# An antibody Fv against a ribbon-helix-helix protein

The binder covers a surface made of an exposed strand, two helices with the short loop between them, and a loop nearer the C terminus. This surface belongs to a ribbon-helix-helix domain-containing protein from Pseudomonadota.

Target: MCELFIKADAAQWQSRTHSLRIDGVATSIRIENHFWDTLAEIGARDGMTVAQLITRLWHEAMDADHDLGNFTSFLRVCCARYHALIAAGDVSADLHMPIAGHPAQEILAREQQRRGLRVN

Starting Fv: VH: EVQLVESGGGLVQPGGSLRLSCAASGFTDGFISFNWVRQAPGKGLEWVSWIWYKGDITYYADSVKGRFTISRDNAKNSLSLQMNSLRDEDTAVYYCARYEETELDQLSVVWGQGTTVTVSS VL: DIQMTQSPSSVSASVGDRVTITCRASQGIITDVAWYQQKPGKAPKFLIYAADNLYSGVPSRFSGSGSGTDFTLTISSLQPEDFATYYCLQDYKMPFTFGGGTKVEIK

Backbone model:
């Protein structure tokens, strides 16, 4: 039994539903509090509310022709990638540094290279 | 029921310093941020500074960057604005404002009454 | 920085009139506009967020519209308590910026 995982604050994986309007359409999102906290941190780095962040991610995903049938999965993956990119040194761990100031294409290339090395 | 009360305003000479405080009462579990907004006599509103309620993320208007510092005192549930190198153009009523998302479609926006800063020789 | 150009600077109107106030952003800001009302000697009062969402407790005669760069606040039937100065605010990108204000006066 690993105490690091078992004794973590259980509130983190309690799910919570929040509602918002995207392009006038009521949208309801249910994910775990850990991910709500991560989305709030991501938004705050660039001076956005959680609603603003989600709306922009929705539009950006639509513009990239992503399947939004499972938007909550997309949001969880964004949160997981945020932490992984910080751990890799691609995104600054300094919360004072906006995410928008990072060189997205270079970071995406390094991430893809890491995945490619595993696929061989 | 959330209330904001500003204090610390007064008369100061150019180049001087003041520290404004904003005491918050009430508590909720939403996503919270705070702003300072000022209004010079007879003029419009000007956004000054912003802080995330966890305290590590701040933003400033260019007109005050490097001179003003927004901060939180978690123990006192209060917000501060340290103002250094004050200029005549900093004369204004300073408001604190609390923005909270309790649901993404439910907002609580609360403003204090304002505190007056006069920078004059 | 994003500039918010608000017009008109003032409007003279009678009780019952329809009043329209506009804001233009210097770049696209999606719908990240808020509207505030301010009476002399008072703190601003929040009216509208995200261009068209009415804040809790605000009368339904207030409405907002627009997206991109052009935004509108409408008071469908002006009441005596609506004589005030109105401000738009973009909260799309730091630094946040207010429009110059529109004073709504009794005719």
């Amino acid at each position: 039994m690993c105490e690091l995982f078992i004794k973590a604050d259980a509130a983190q994986w309690q799910s919570r539903t929040h509602s918002l309007r995207i392009d006038g359409v009521a949208t309801s999102i249910r994910i775990e509090n850990h991910f709500w906290d991560t989305l709030a941190e991501i938004g705050a780095r660039d001076g956005m509310t959680v609603a603003q962040l989600i709306t922009r991610l929705w539009h950006e995903a639509m513009d990239a022709d992503h399947d939004l049938g499972n938007f909550t999965s997309f949001l969880r993956v964004c949160c997981a990638r945020y932490h992984a990119l910080i751990a890799a040194g691609d995104v600054s761990a300094d919360l004072h540094m906006p995410i928008a100031g990072h060189p997205a294409q270079e970071i995406l290339a390094r991430e893809q290279q890491r995945r490619g090395l595993r696929v061989n | 029921e959330v209330q904001l009360v500003e204090s610390g305003g007064g008369l100061v000479q150019p180049g001087g310093s003041l520290r404004l405080s904003c005491a918050a009462s009430g508590f909720t579990d939403g996503f919270i941020s705070f702003n300072w907004v000022r209004q010079a006599p007879g003029k419009g509103l000007e956004w000054v500074s912003w802080i995330w309620y966890k305290g590590d993320i701040t933003y400033y208007a260019d007109s005050v960057k490097g001179r003003f510092t927004i901060s939180r005192d978690n123990a006192k549930n209060s917000l501060s604005l340290q103002m250094n190198s004050l200029r005549d153009e900093d004369t204004a009523v300073y408001y604190c404002a609390r923005y909270e998302e309790t649901e993404l479609d439910q907002l609580s926006v609360v403003w204090g009454q304002g505190t007056t800063v006069t920078v004059s020789s | 920085d994003i500039q918010m150009t608000q017009s008109p600077s003032s409007v003279s109107a009678s009780v019952g009139d329809r009043v329209t106030i506009t804001c233009r952003a210097s770049q696209g800001i999606i719908t990240d506009v808020a509207w505030y009302q301010q009476k002399p000697g008072k703190a601003p009062k929040f009216l509208i967020y995200a261009a068209d969402n009415l804040y809790s407790g605000v009368p339904s005669r207030f409405s907002g519209s627009g997206s991109g760069t052009d935004f509108t606040l409408t008071i469908s039937s002006l009441q005596p308590e609506d004589f005030a100065t109105y401000y738009c605010l973009q909260d799309y990108k730091m630094p946040f910026t207010f429009g110059g204000g529109t004073k709504v006066e009794i005719k």

All structures and outcomes here are computed by a prediction model, not measured in an assay. Binder residues carry the prefix H: (heavy chain) or L: (light chain) and are numbered sequentially along each chain; target residues have no prefix. Each design is made from, and compared with, the best so far, called the template.

## The strand and the loop between the helices

The first design combines H:D29F/T102L with L:D52S/N53T. H:D29 forms a salt bridge with R16, H:T102 grazes H18, L:N53 grazes R21, and L:D52 has no stable partner. Predicted binding is much weaker. None of the new residues holds a contact, and packing on W36 and T49 is lost elsewhere. Removing acidic groups near an arginine-bearing strand may contribute.

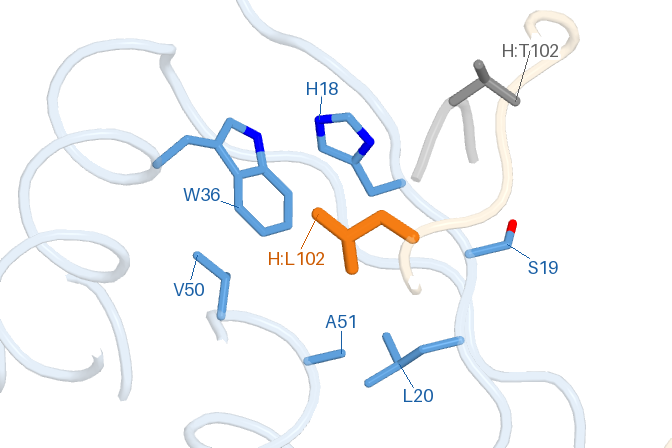
H:T102L near H18, S19 and W36, with the old binder overlaid on the new pose, the old side chain gray, the new one orange and target residues blue. Throughout, dashed lines are the polar contacts of just the one model drawn; the text counts only contacts that most of the models share.

H:S33Y replaces a CDR-H1 serine that makes no lasting contact. This design outperforms the start in silico and becomes the template. The tyrosine lies against T49 and hydrogen-bonds to the V50 backbone, while H:W50 gains G47 and H:Y53 gains D37 and A40. The ring probably spans a gap that serine leaves open.

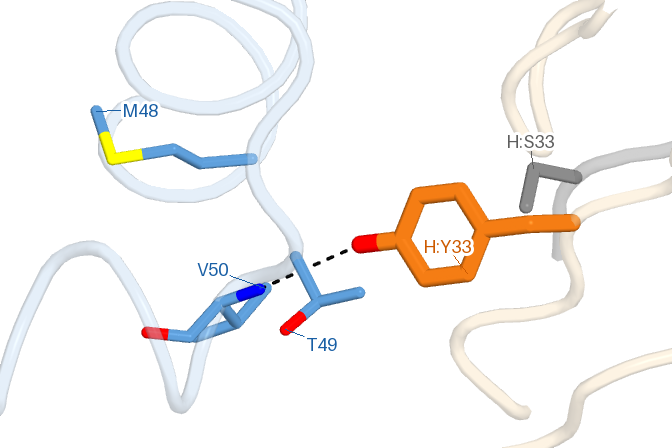
H:S33Y beside M48, T49 and V50.

## The helices and their flanks

In H:W50Q/D56S with L:D32E, the outgoing tryptophan rests on A44 and G47, H:D56 brushes L95 and H96, and L:D32 pairs with R56. The design underperforms in silico. Although L:E32 keeps the salt bridge and adds Q52, and the H:S56 backbone bonds to H96, H:Q50 finds no partner. Losing a broad ring over small target residues plausibly outweighs the polar gains.

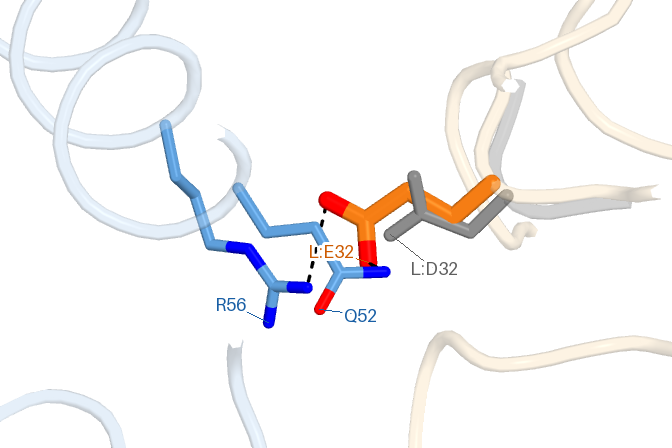
L:D32E with Q52 and R56.

H:D56G alone removes the side chain at that lightly engaged position beside L95 and H96. Predicted binding is essentially unchanged, and the template stays. The glycine backbone hydrogen-bonds to H96, and the aspartate appears dispensable.

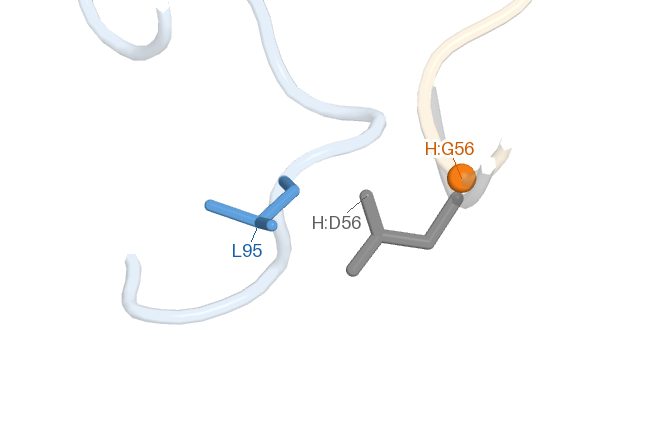
H:D56G next to L95.

Next comes H:D29F/Y53N/T102E. In this template H:D29 only skims R16, H:T102 skims H18, and H:Y53 bonds to D37 and leans on A40. The design performs about as well in silico and is not retained. H:F29 and H:N53 make no steady contact, while H:E102 still skims H18. The H:Y53 contacts thus seem inessential, and H:D29F is tolerable in this setting.

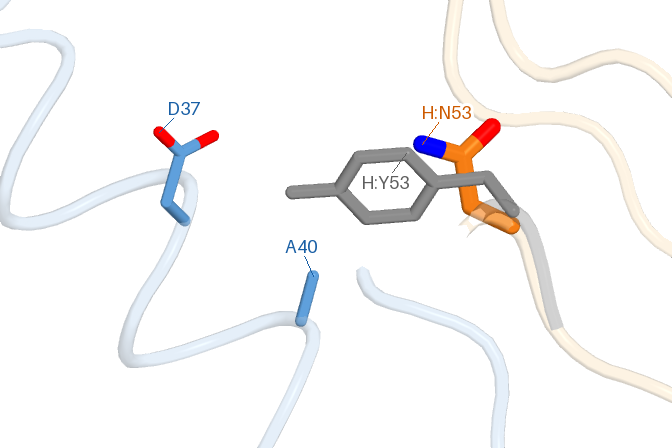
H:Y53N with D37 and A40.

## The strand edge and the central loop

H:D105N neutralizes a CDR-H3 residue that lies against S19 and L20 and pairs backbone to backbone with S19. Predicted binding holds level, leaving the template in place. Asparagine preserves these contacts, which evidently need no charge, although H:L104 lets go of H18, W36 and V50.

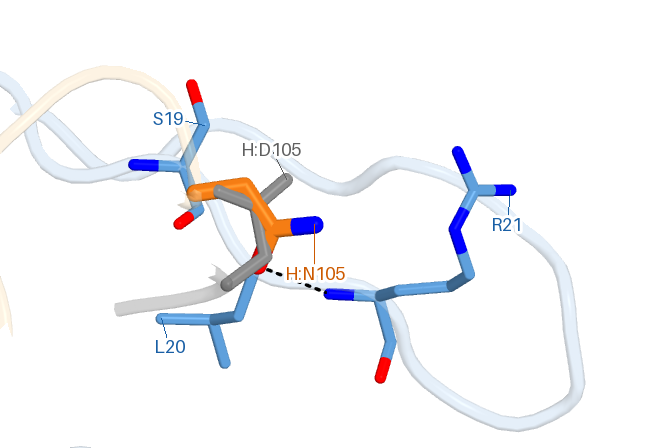
H:D105N alongside S19, L20 and R21.

H:Y33H puts a smaller ring where tyrosine meets T49 and the V50 backbone. Predicted binding is far weaker. Histidine makes no stable contact, and H:Y53 leaves D37 and A40. An aromatic ring alone seems insufficient; tyrosine's reach probably matters.

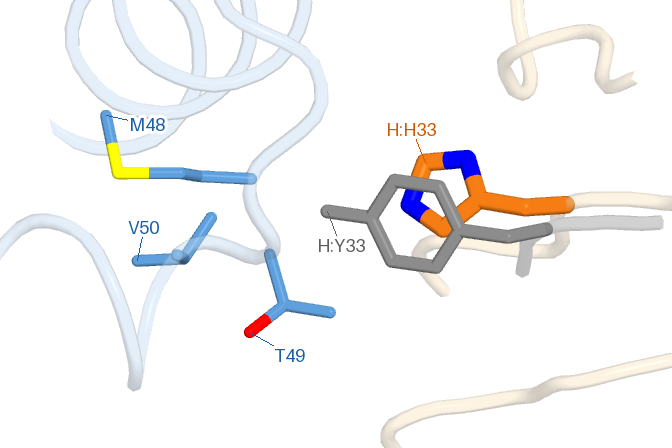
H:Y33H beside M48, T49 and V50.

## The surfaces under CDR-H2 and CDR-H3

H:I57H/T58S/E103D is combined with L:F96M. H:I57 sits against A44, R45 and L95, H:E103 bonds to the S19 backbone, and H:T58 and L:F96 graze H96 and G47, respectively. The combination underperforms the template in silico. H:H57 and H:D103 keep their predecessors' contacts and add others, whereas H:S58 and L:M96 disengage. The contacts do not clearly explain the decline.

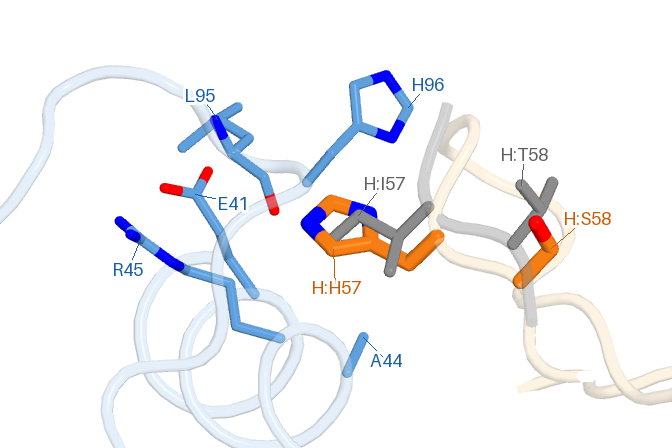
H:I57H/T58S near A44, R45, L95 and H96.

H:Y53S/D56G/E103G/L104P alters both loops. H:Y53 contacts D37 and A40, H:D56 brushes L95 and H96, and H:E103 and H:L104 bond to the S19 backbone, with the leucine also nestling among H18, L20, W36, V50 and A51. Predicted binding is stronger, and all four mutations enter the template. Yet the new residues touch the target lightly at most, and the gain elsewhere is a salt bridge from H:K54 to D37. Glycine and proline may favor a better loop shape, but no single mutation can be credited.

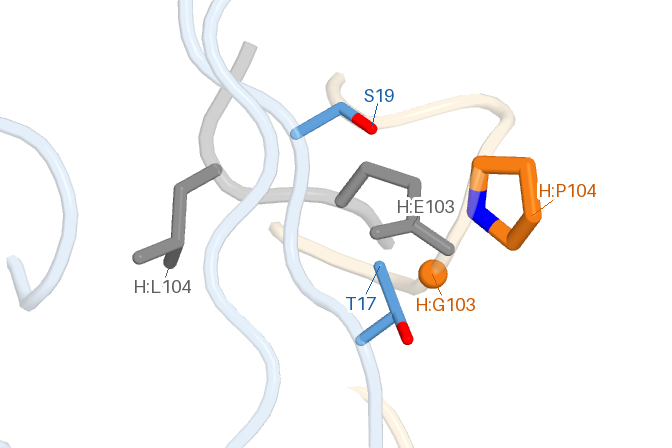
H:E103G/L104P near T17 and S19, with the old binder overlaid on the new pose.

H:W50S/W52H/G103L replaces the tryptophans that together cover A40, E41, A44 and G47, and a glycine that skims T17 and S19. In silico, the design underperforms by a wide margin. The pose shifts: H:S50 loses contact, H:H52 retains only A44, and H:L103 grazes R16. As with H:W50Q, smaller side chains probably cover this alanine-rich helix face poorly, though the leucine may share responsibility.

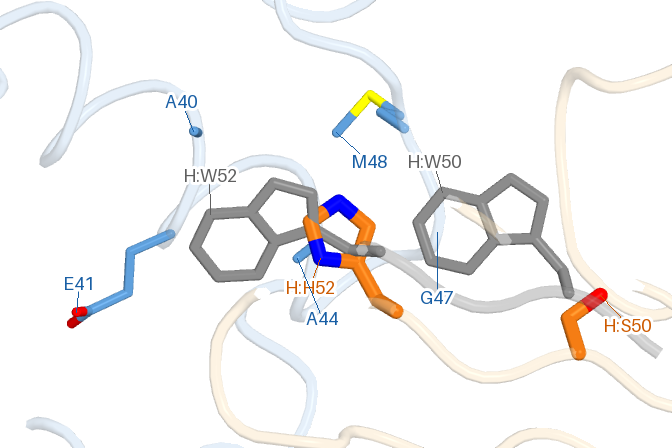
H:W50S/W52H facing A40, E41, A44 and G47.

H:Q106W enlarges a residue that rests on S19. Little changes in predicted binding, so glutamine stays. The tryptophan lies against H18 and A51 instead, apparently an even trade.

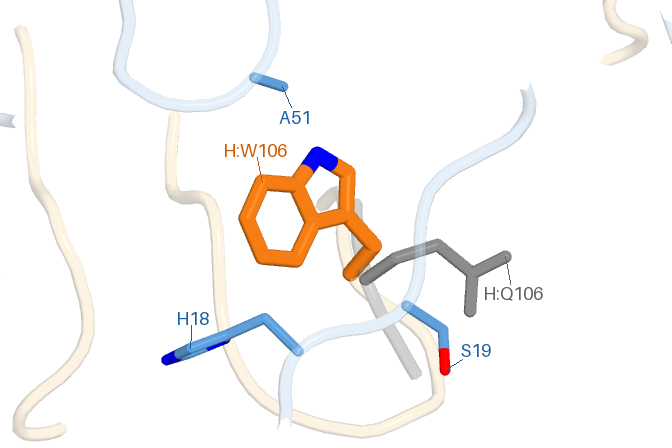
H:Q106W with H18, S19 and A51.

## The central loop and its surroundings

H:Y33L substitutes an aliphatic side chain for the ring that contacts T49 and the V50 backbone. The result is much weaker predicted binding. Leucine scarcely reaches T49, and H:E101 loses its hydrogen bond to that residue. Hydrophobicity appears unable to replace tyrosine's length and flat shape.

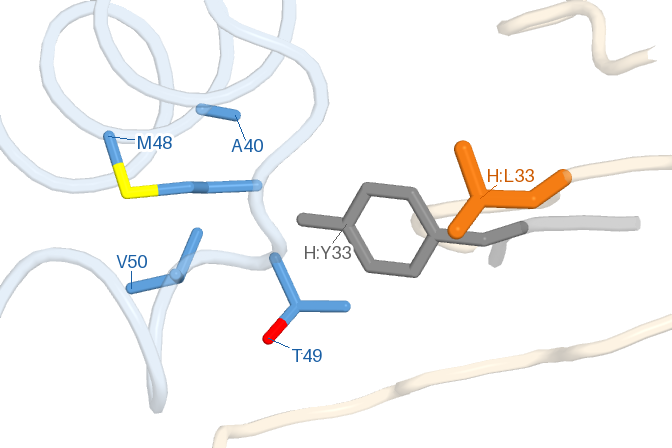
H:Y33L near A40, M48, T49 and V50.

H:D29T/G103E is joined by L:M94R. Beforehand, the H:D29 backbone bonds to R16, H:G103 skims T17 and S19, and L:M94 rests on G47. This design strongly underperforms in silico. H:T29 only grazes R16, but new salt bridges link H:E103 to R16 and L:R94 to D46. Such pairs may not repay the cost of shedding water and giving up methionine's fit against G47.

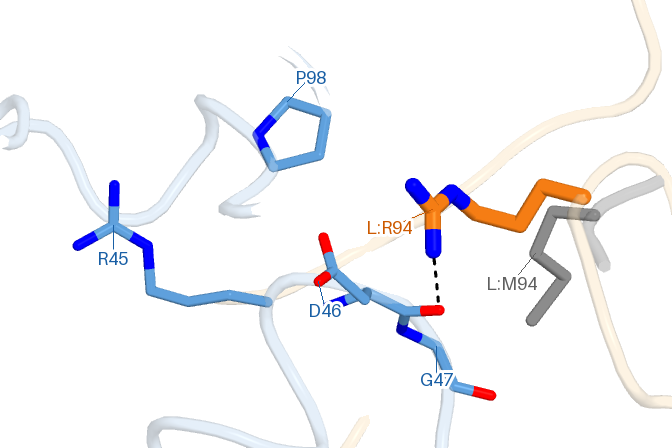
L:M94R among R45, D46, G47 and P98.

In H:F31Y/Y33N with L:Y92V, three aromatic residues change. H:F31 touches H18, W36, A40 and V50, H:Y33 meets T49 and V50, and L:Y92 lies along R56. Binding is predicted to be far weaker. H:Y31 gains hydrogen bonds to D37, but H:N33 loses contact and L:V92 only brushes Q52 and R56. The single mutations at H:Y33 make its loss a likely contributor.

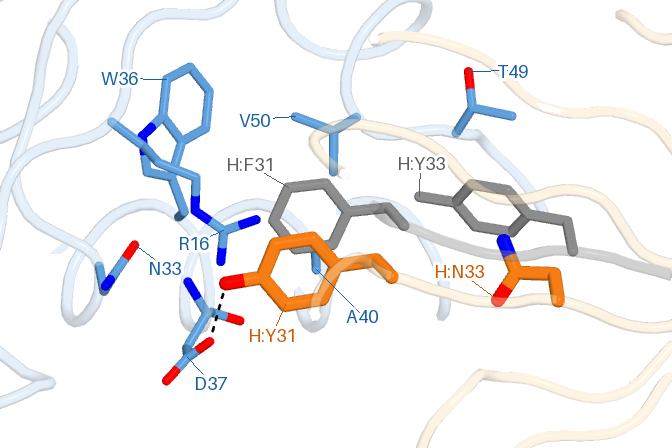
H:F31Y/Y33N near W36, D37, A40, T49 and V50.

H:F31N/Y59R is paired with L:I30L. H:F31 sits among H18, W36, A40 and V50; H:Y59 covers R45, D46 and G47 and bonds to the R45 backbone; L:I30 grazes R56 and the target's H59. The design outperforms the template in silico and replaces it. H:R59 bonds to the backbones of both R45 and H96, while H:N31 and L:L30 make only light contact. H:Y33 loses its V50 hydrogen bond but stays on T49, and CDR-H3 gains packing on H18, S19 and V50. Arginine's reach to backbone carbonyls may help, though its effect is not isolated.

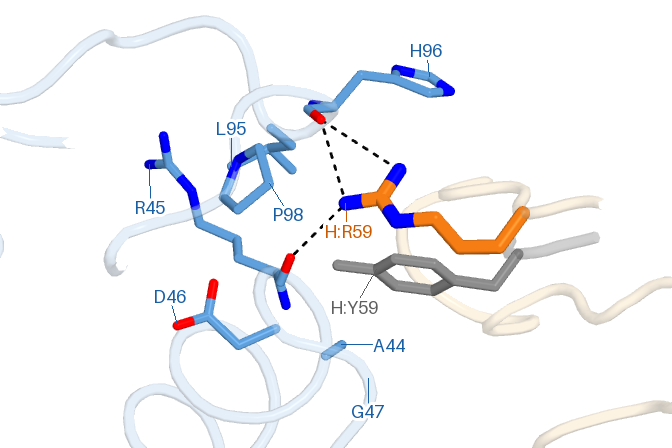
H:Y59R near R45, D46, G47 and H96.

## The whole interface

This last template is the best design overall, with a confidently modelled interface and much stronger predicted binding than the start. It carries H:F31N/S33Y/Y53S/D56G/Y59R/E103G/L104P and L:I30L.

Final Fv: VH: EVQLVESGGGLVQPGGSLRLSCAASGFTDGNIYFNWVRQAPGKGLEWVSWIWSKGGITRYADSVKGRFTISRDNAKNSLSLQMNSLRDEDTAVYYCARYEETGPDQLSVVWGQGTTVTVSS VL: DIQMTQSPSSVSASVGDRVTITCRASQGILTDVAWYQQKPGKAPKFLIYAADNLYSGVPSRFSGSGSGTDFTLTISSLQPEDFATYYCLQDYKMPFTFGGGTKVEIK

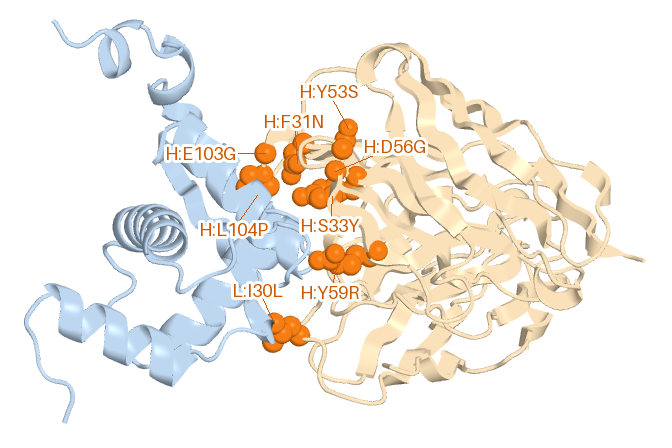
The final complex, with the target pale blue, the binder pale orange and side chains that differ from the start as orange spheres.

The predictions most clearly favor H:Y33, whose long, flat ring lies on T49; serine, histidine and leucine all do worse. Combined mutations suggest keeping large aromatics at H:W50 and H:W52 over the helix around A44, and nonpolar packing from H:I57, L:M94 and L:Y92.

Around this core, the favored model places basic H:K54 against D37, H:R59 against the R45 and H96 backbones, and acidic L:D32 and L:D52 against R56 and R21. H:E101 bonds to the V50 and A51 backbones, compact H:P104 fits against H18, W36 and A51, and H:D105 follows the strand, where asparagine serves about equally in an earlier template. Most of these contacts are not tested individually. The predictions argue against shrinking H:Y33 or the tryptophan pair, and against trading close packing for extra salt bridges or hydrogen bonds at the rim.